# Variants of an antibody Fv against ribosome-binding factor A

The target was bacterial ribosome-binding factor A: MPSLRLQRVRELLKREIGEVIRREIPVGESGLITVNEVGVSSDLHSATVFIGILGTDQQKKKGFAQLNHHRKRIQGLVGQAVILKYTPTLRFVLDESIAEGNKVLQIIDELEKSGPNNETTPENH

The starting Fv, with its heavy and light chains each numbered sequentially, was: VH: QVQLVQSGAEVKKPGSSVKVSCKASGGDFEVLILHWVRQAPGQGLEWIGRIFAFFDTTNYNQKFKGRATITADKSTSTAYMELSSLRSEDTAVYYCARMQIELGEVENYWGQGTLVTVSS VL: QIQLTQSPSSLSASVGDRVTITCSASSSVSSLYWYQQKPGKAPKAWIYYADSLESGVPSRFSGSGSGTDYTLTISSLQPEDFATYYCQQSSSIPFTFGGGTKVEIK

Backbone model:
């Protein structure tokens, strides 16, 4: 049974890694990248990040490529966001255990029909 | 490089159980997602389930619910698949496999297979 | 569960032929993989995410498709390509395989 400290670190990392990924790799051609779970070593030097990519196989390929391309940057940004004695070295593993519904794929398809020239801006009003 | 070495062939009677082992070497067992797949003679492939070794959590094909148990022993880097209430149609080669994608490296390795024969 | 139907179940072809194998899903899937299996051996991962070749797979192999219809193509069949090919979906539990396509020498 993991300690309360280790459990708290896992939840913190899960939230912060997810937020960094959402910021650095927006939904679109890369699909929806989710952080499903984080495993942290007891000495806090390493963390395994189990991720899912929801979308078509082409979107999964692009999401995988974007994660790999940005790996060092994501590592650095997580280190800035999380106040620990060490920033754990992150290892990303694709977790395909979560079933994808046709509804999610349909939502992604509708976003693509809006076209690349449609701007998704935050509400300013 | 990760290697998966399975236990040897077994002959079992109907109604008994079998426990197949899969020892991983050359990698980090704690980050394994390990799958079990079987292939009856002359037939296709059938997914049994998987274990996330780090979390000691499992997912099963509903077809095997109540009969299959997948476990892992981190101290020996060994996974196990136990199938109970054996029938003749459970005669197959049973494989353990790493079917996960890790950033920086694609890891898809299979054990050599374990023949389980169920006959009276 | 999602059924994957491969076609044809077997085919005979000559060295140099173009070979096409299809995999049709009973409902929309993703994380579609292809495996090559030779007699007496474990399957080998061949193509992942519908069209990405595994390391060491010759460029004469290609994959395509999305949703319910997927294809593996061998542009110019070689002697070492005679094997059974399986598709697999990993987007819906239980993960399921197609019935296989045996490619034989004519």
């Amino acid at each position: 049974m993991p300690s309360l400290r280790l459990q708290r670190v896992r939840e913190l990392l899960k939230r912060e890694i997810g937020e960094v990924i959402r910021r650095e790799i927006p939904v679109g051609e890369s699909g929806l990248i989710t952080v499903n779970e984080v495993g942290v070593s007891s000495d806090l030097h390493s963390a395994t990040v189990f991720i899912g990519i929801l979308g078509t196989d082409q979107q999964k390929k692009k999401g995988f490529a974007q994660l790999n391309h940005h790996r060092k940057r994501i590592q650095g940004l997580v280190g800035q966001a999380v106040i620990l004695k060490y920033t754990p070295t992150l290892r990303f593993v694709l977790d395909e255990s979560i079933a994808e519904g046709n509804k999610v794929l349909q939502i992604i398809d509708e976003l693509e029909k809006s076209g690349p020239n449609n701007e998704t801006t935050p509400e300013n009003h | 490089q990760v290697q998966l070495v399975q236990s040897g062939a077994e002959v079992k009677k109907p109604g008994s159980s079998v426990k197949v082992s899969c020892k991983a070497s050359g990698g980090d067992f704690e980050v394994l997602i390990l799958h079990w797949v079987r292939q009856a003679p002359g037939q296709g492939l059938e997914w049994i389930g998987r274990i996330f070794a780090f979390f000691d959590t499992t997912n099963y094909n509903q077809k095997f619910k109540g009969r299959a148990t997948i476990t892992a022993d981190k101290s020996t880097s060994t996974a196990y698949m136990e199938l109970s209430s054996l029938r003749s149609e459970d005669t197959a080669v049973y494989y353990c496999a790493r079917m996960q994608i890790e950033l920086g490296e694609v890891e898809n390795y299979w054990g050599q297979g374990t023949l389980v024969t169920v006959s009276s | 569960q999602i059924q994957l139907t491969q076609s044809p179940s077997s085919l005979s072809a000559s060295v140099g032929d173009r070979v096409t194998i299809t995999c049709s899903a009973s409902s929309s899937v993703s994380s579609l993989y292809w495996y090559q299996q030779k007699p007496g051996k474990a399957p080998k991962a061949w193509i992942y995410y519908a069209d990405s070749l595994e390391s060491g797979v010759p460029s004469r192999f290609s994959g395509s498709g999305s949703g319910t219809d997927y294809t593996l193509t061998i542009s110019s069949l070689q002697p070492e390509d005679f094997a059974t090919y399986y598709c697999q979906q990993s987007s819906s539990i239980p993960f399921t395989f197609g019935g296989g396509t045996k490619v034989e020498i004519k």

All structures and outcomes described here came from computational predictions assessed at the interface, and none was measured.

## Heavy isoleucine 101 to phenylalanine

Changing heavy isoleucine 101 to phenylalanine gave essentially no shift in predicted binding. In CDR-H3, the isoleucine had rested against target Phe64 and Leu94 and shared a backbone hydrogen bond with Leu94. The phenylalanine only grazed target Val93 and Leu94, and light Tyr33 lost its hydrogen bond to target Glu96. These losses did not explain the even result. The parent was kept.

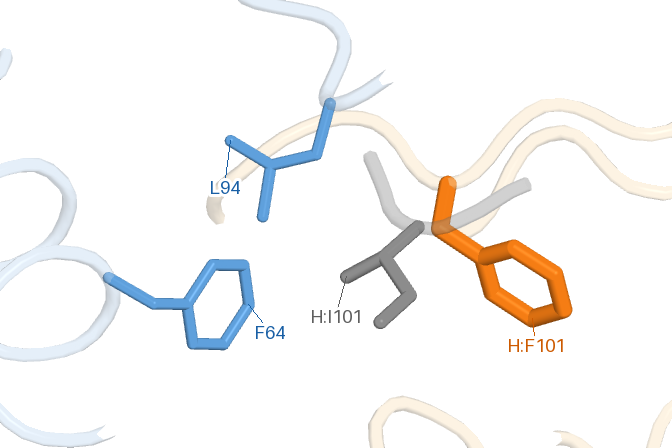
Heavy isoleucine 101 (gray) to phenylalanine (orange), with target Phe64 and Leu94 in blue. These views use one predicted model apiece and draw its polar contacts as dashes; the text follows the consensus of the predictions, so the two can differ.

## Heavy isoleucine 101 to tryptophan

Once heavy isoleucine 101 was changed to tryptophan, the predicted interaction was weakened, and the parent stayed. The candidate could not be placed reliably on the target. The site beside target Phe64 and Leu94 may have tolerated phenylalanine yet lacked room for the larger indole.

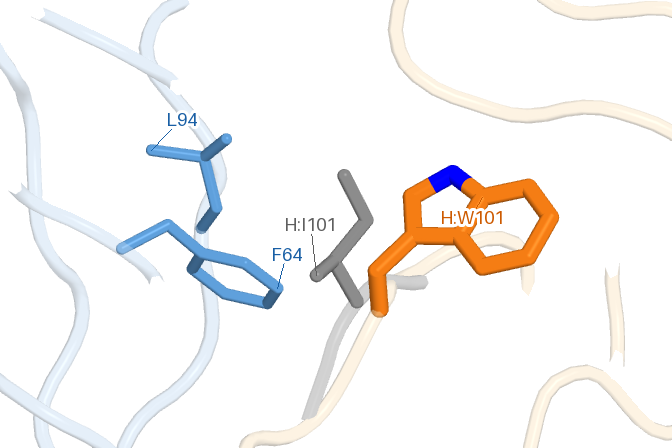
Heavy isoleucine 101 to tryptophan, with target Phe64 and Leu94.

## Heavy glutamate 102 to glutamine and light tyrosine 49 to serine

For heavy glutamate 102 to glutamine with light tyrosine 49 to serine, the computed effect on binding was a large decrease. Heavy Glu102 had formed a salt bridge with target Arg91 and touched Val93. Light Tyr49, in CDR-L2, had lain against target Asp57, Lys60, Lys61 and Leu94 while hydrogen bonding to Glu96. No dependable pose emerged, and the lost charge, the lost ring or both could have been responsible. Neither change was kept.

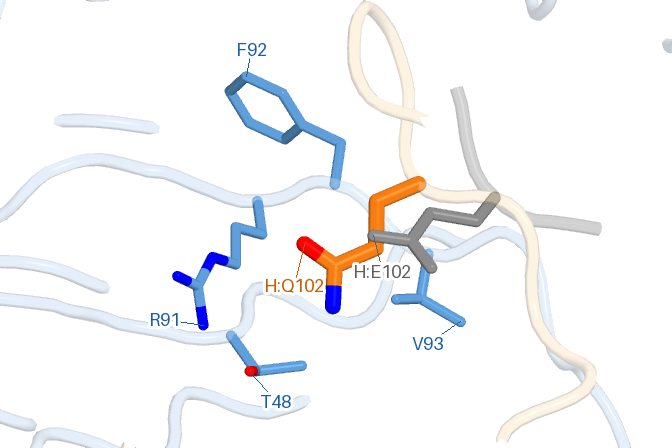
Heavy glutamate 102 to glutamine, with target Thr48, Arg91, Phe92 and Val93.

## Heavy glutamine 100 to tyrosine and heavy leucine 103 to glycine

Heavy glutamine 100 to tyrosine, together with heavy leucine 103 to glycine, strengthened predicted binding. Within CDR-H3, the tyrosine kept the glutamine's contact with target Val93, whereas the glycine gave up most of the leucine's packing against target Phe64, Asn68 and Phe92. Heavy Val31 now reached target Phe50, and light Tyr49 packed against target Glu96. A more flexible loop may have seated the Fv better, although neither change was tested alone. This candidate became the parent.

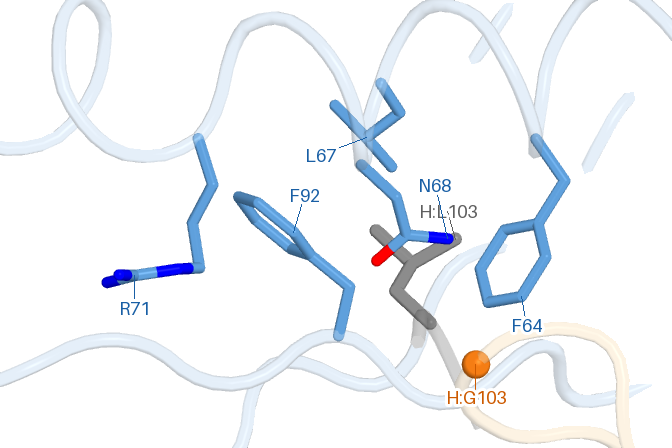
Heavy leucine 103 to glycine, with target Phe64, Asn68 and Phe92.

## Heavy arginine 50 to glutamate and heavy phenylalanine 54 to alanine

Changing heavy arginine 50 to glutamate and heavy phenylalanine 54 to alanine brought a steep decline in predicted binding. In CDR-H2, the arginine had packed against and hydrogen bonded to target Ser97, while the phenylalanine had only brushed target Val40. Reversing the charge near target Asp95 was a plausible cause, but the pose was uncertain and the two effects could not be separated. The parent was retained.

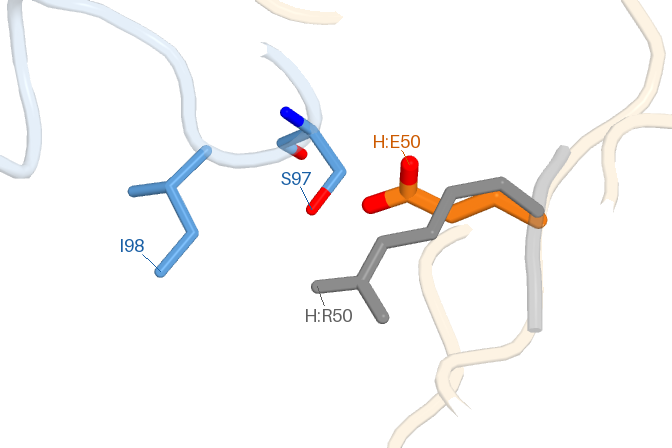
Heavy arginine 50 to glutamate, laid onto the parent's pose, with target Ser97 and Ile98.

## Light tyrosine 33 to asparagine

Once light tyrosine 33 was changed to asparagine, the modelled interaction was severely undermined, and the change was dropped. This CDR-L1 tyrosine had made only marginal contact with target Glu96, and the candidate had no reliable pose, so the contacts did not explain the loss. The ring may have supported neighbouring binder loops.

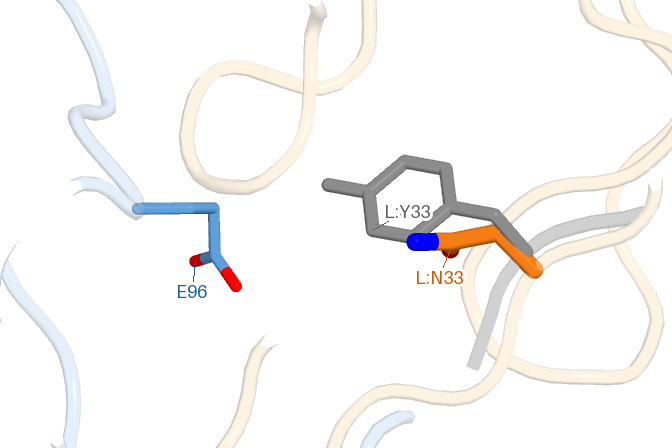
Light tyrosine 33 to asparagine, laid onto the parent's pose, with target Glu96.

## Light serine 91 to leucine

For light serine 91 to leucine, the predicted effect on binding was a decrease. The CDR-L3 serine had sat against target Glu100 and shared a backbone hydrogen bond with it, whereas the leucine held no consistent contact. Its bulk probably prevented that close approach. New contacts from heavy Arg50 to the target's Ser97 backbone and Ile98, and from heavy Phe52 to Ile98, did not compensate, and the parent stayed.

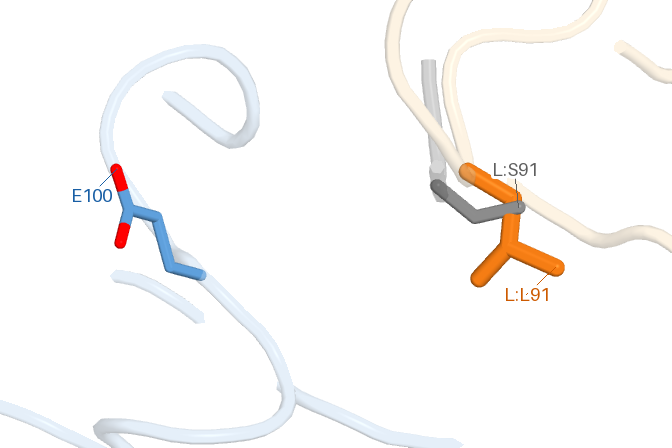
Light serine 91 to leucine, with target Glu100.

## Heavy phenylalanine 52 to asparagine

Heavy phenylalanine 52 to asparagine improved predicted binding. The CDR-H2 ring had lain against target Glu37 and Phe50, while the asparagine only skimmed Phe50 and Asp95. Heavy Arg50, however, gained a salt bridge with target Asp95, suggesting that a smaller, polar neighbour let the charges pair. The change was carried forward.

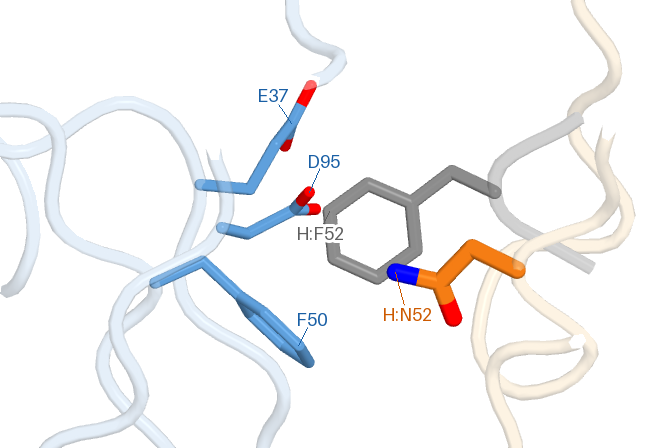
Heavy phenylalanine 52 to asparagine, with target Glu37, Phe50 and Asp95.

## Heavy glycine 103 to leucine and light serine 31 to tyrosine

Changing heavy glycine 103 to leucine and light serine 31 to tyrosine produced a large decline in predicted binding. In CDR-L1, the serine had hydrogen bonded to target Lys60 and Glu96 and made a backbone hydrogen bond to Asp57. A tyrosine may have crowded this polar cluster, but no trustworthy pose was obtained, and the restored leucine could also have contributed. Both changes were discarded.

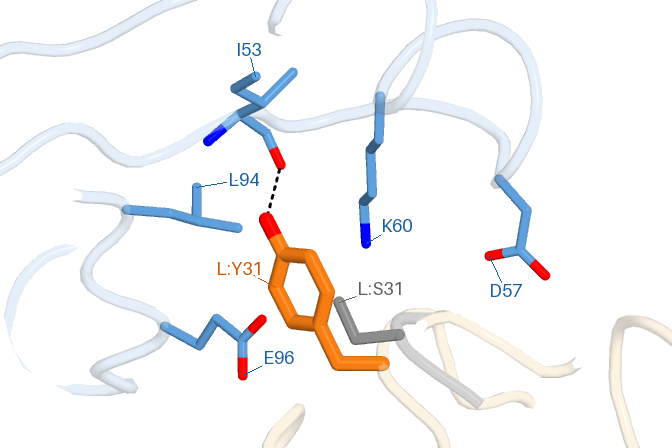
Light serine 31 to tyrosine, with target Asp57, Lys60 and Glu96.

## Heavy histidine 35 to leucine

Once heavy histidine 35 was changed to leucine, the predicted interaction remained about as in the parent, which was kept. The CDR-H1 histidine had scarcely reached target Ser97, and the leucine made no lasting contact, although light Tyr33 gained a hydrogen bond to target Glu96. The position appeared to contribute little directly.

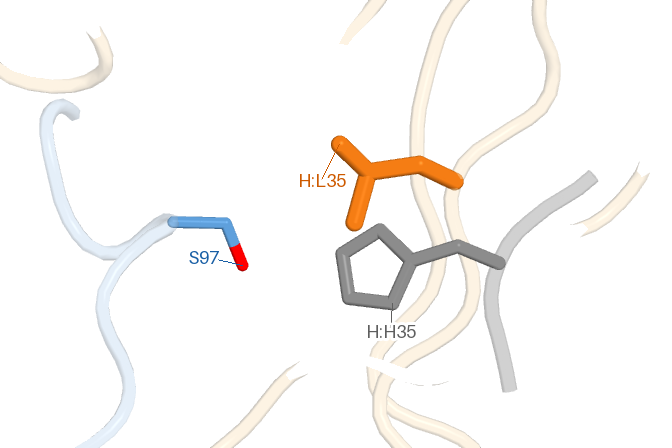
Heavy histidine 35 to leucine, with target Ser97.

## Heavy phenylalanine 54 to methionine

For heavy phenylalanine 54 to methionine, the computed effect on binding was an increase. The phenylalanine had rested on target Gly39, whereas the methionine lay against target Phe50. Its flexible, sulfur-containing side chain probably suited that aromatic surface well enough to outweigh a lost salt bridge between heavy Asp28 and target Arg91. This candidate became the parent.

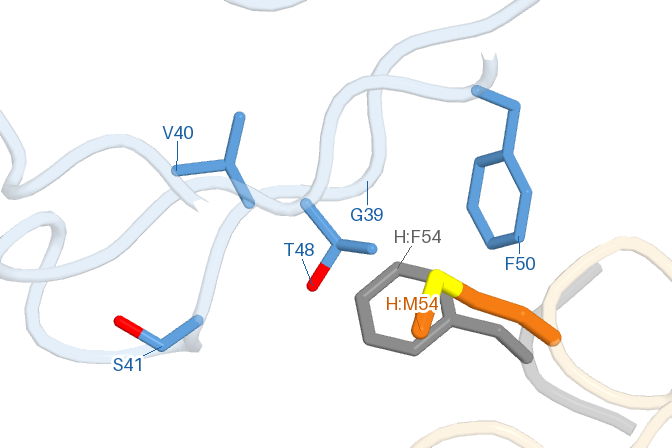
Heavy phenylalanine 54 to methionine, with target Gly39, Thr48 and Phe50.

## Light serine 30 to arginine

Light serine 30 to arginine weakened predicted binding and was not kept. The CDR-L1 serine had hydrogen bonded to target Lys60. The arginine instead touched target Gly55 and Thr56, bonded to the Gly55 backbone and formed a salt bridge with Glu112. Heavy Met54 gained contact with target Thr48, but light Ala50 lost its packing against target Asp57. The new contacts were apparently worth less than the original fit at Asp57 and Lys60.

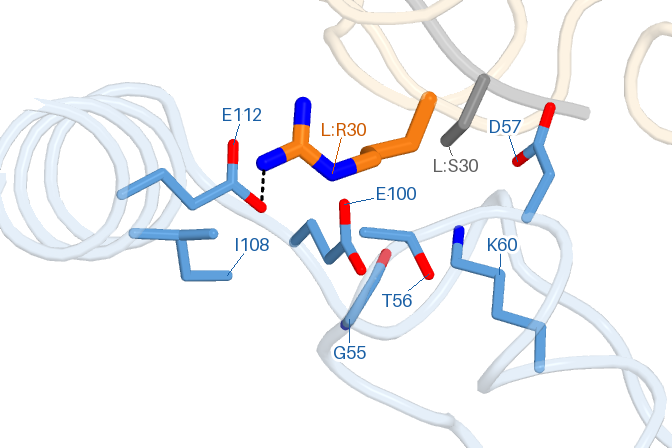
Light serine 30 to arginine, with target Gly55, Thr56, Lys60 and Glu112.

## Heavy glycine 103 to glutamine and light tyrosine 33 to glycine

Changing heavy glycine 103 to glutamine and light tyrosine 33 to glycine led to a decline in predicted binding. The glutamine replaced faint contacts with packing against target Arg91 and a backbone hydrogen bond to Phe92, while light Gly33 lost the tyrosine's slight contact with target Glu96. Light Ser30 reached target Thr56, but heavy Glu30 lost its salt bridge to target Arg91, and heavy Val31 left target Val93. Removing the tyrosine may again have been costly, though its share was not isolated. The parent stayed.

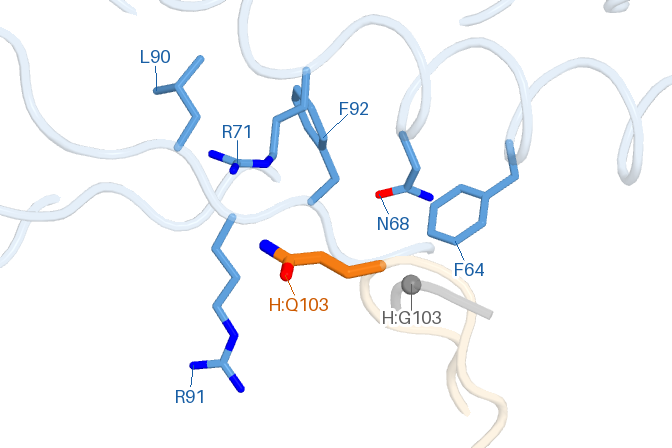
Heavy glycine 103 to glutamine, with target Phe64, Asn68, Arg91 and Phe92.

## Heavy phenylalanine 55 to lysine

Once heavy phenylalanine 55 was changed to lysine, the modelled interaction was weakened. The CDR-H2 ring had covered target Glu37, Val38, Gly39 and Phe50, all in strands. The lysine kept only Glu37 and Val38 and brought its positive charge near target Arg10. Reduced packing and repulsion probably both counted against it, and it was set aside.

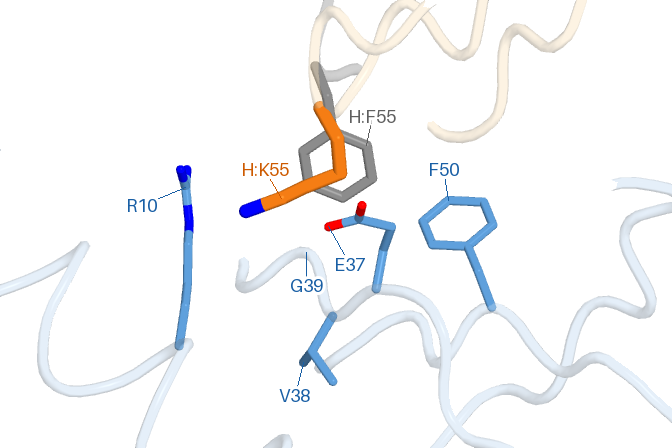
Heavy phenylalanine 55 to lysine, with target Arg10, Glu37, Val38, Gly39 and Phe50.

## Heavy histidine 35 to threonine and heavy arginine 50 to threonine

For heavy histidine 35 to threonine with heavy arginine 50 to threonine, the predicted effect on binding was negligible. Neither residue at heavy position 35 engaged the target steadily. Heavy Thr50 still touched target Ser97 but lacked the arginine's hydrogen bond to it and salt bridge to Asp95. A salt bridge from heavy Asp28 to target Arg91 and packing of light Phe95 against target Ala99 may have made up the difference. The parent was retained.

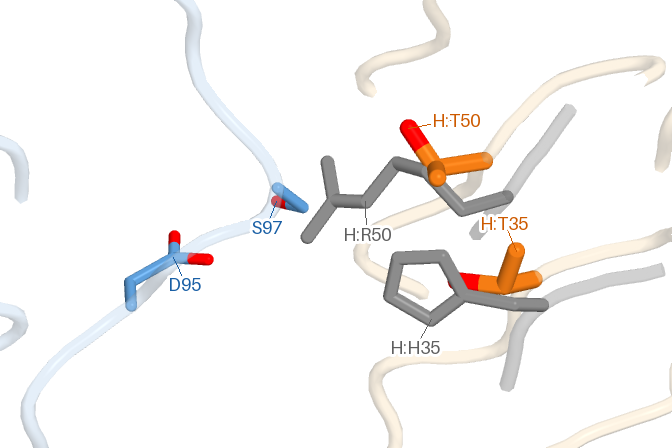
Heavy arginine 50 to threonine and heavy histidine 35 to threonine, with target Asp95 and Ser97.

## Heavy asparagine 59 to arginine

Heavy asparagine 59 to arginine left predicted binding much as it was and was not adopted. Where the CDR-H2 asparagine had grazed target Ser97, the arginine bonded to that residue's backbone and formed a salt bridge with target Glu100. The cost of ordering and desolvating a long, charged side chain may have cancelled these gains.

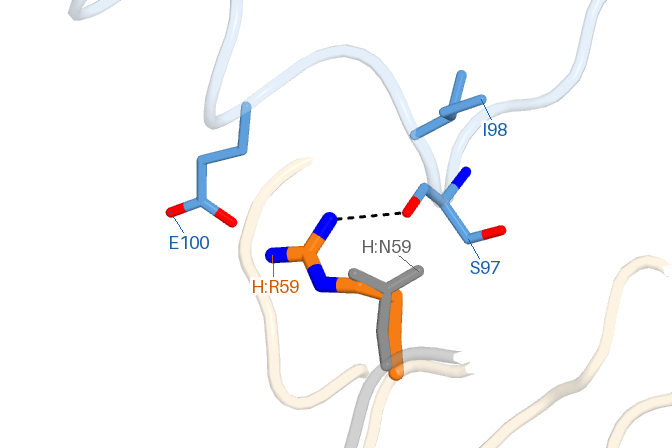
Heavy asparagine 59 to arginine, with target Ser97, Ile98 and Glu100.

## Light tyrosine 49 to asparagine

Changing light tyrosine 49 to asparagine caused a sharp decline in predicted binding, so the parent stood. The tyrosine had packed among target Asp57, Lys60, Lys61, Leu94 and Glu96 and hydrogen bonded to Glu96. The asparagine reached only Lys61, and heavy Val31 lost contact with target Val93. A short side chain apparently could not span this site, consistent with the earlier candidate carrying serine here.

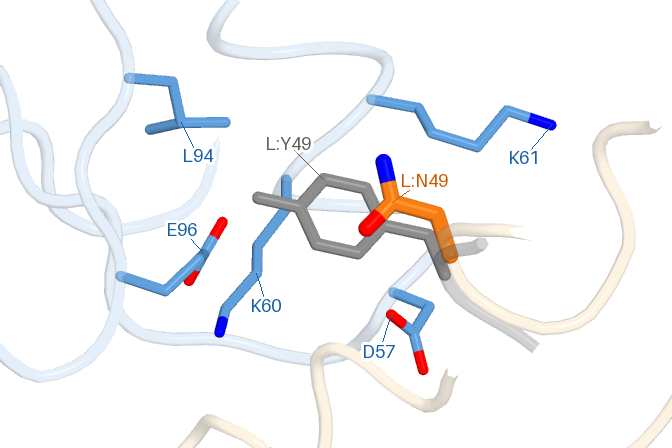
Light tyrosine 49 to asparagine, with target Asp57, Lys60, Lys61, Leu94 and Glu96.

## The combined changes at heavy positions 52, 54, 100 and 103

The best design carried heavy phenylalanine 52 to asparagine, phenylalanine 54 to methionine, glutamine 100 to tyrosine and leucine 103 to glycine, with the light chain unchanged. Its predicted binding was far better than that of the starting Fv, and its interface was modelled with confidence.

Its sequence was: VH: QVQLVQSGAEVKKPGSSVKVSCKASGGDFEVLILHWVRQAPGQGLEWIGRINAMFDTTNYNQKFKGRATITADKSTSTAYMELSSLRSEDTAVYYCARMYIEGGEVENYWGQGTLVTVSS VL: QIQLTQSPSSLSASVGDRVTITCSASSSVSSLYWYQQKPGKAPKAWIYYADSLESGVPSRFSGSGSGTDYTLTISSLQPEDFATYYCQQSSSIPFTFGGGTKVEIK

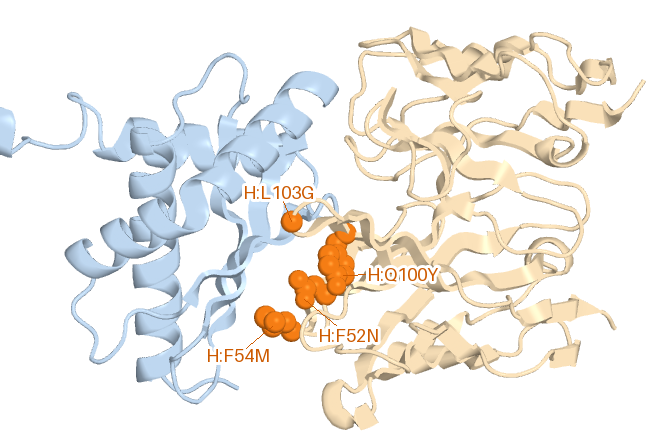
The final complex, with the target in pale blue, the binder in pale orange and side chains that differ from the start as orange spheres.

On the target's strands, the predictions favored hydrophobic packing from the heavy chain: Val31, Ile33, Met54 and Phe55 around target Phe50, Tyr100 against target Val93, and Ile101 against target Leu94 and the helical Phe64. Complementary charges bordered this patch, with heavy Glu30 and Glu102 at target Arg91 and heavy Arg50 at target Asp95, although a candidate with heavy Thr50 did about as well. Asparagine was preferred to phenylalanine at heavy position 52, and heavy Gly103 was favored in combination with Tyr100.

In the light chain, the predictions favored tyrosine at position 49, spanning target Asp57, Lys60, Lys61 and Glu96, with small hydrogen-bonding serines at positions 30 and 31. They also favored keeping light Tyr33 and Ser91, despite their limited direct contact in the final model. They argued against shortening either light tyrosine, adding bulk at light positions 30 and 91, and placing tryptophan at heavy 101 or lysine at heavy 55. Glutamate at heavy 50, glutamine at heavy 102 and tyrosine at light 31 were also suspect, though each appeared only alongside another change.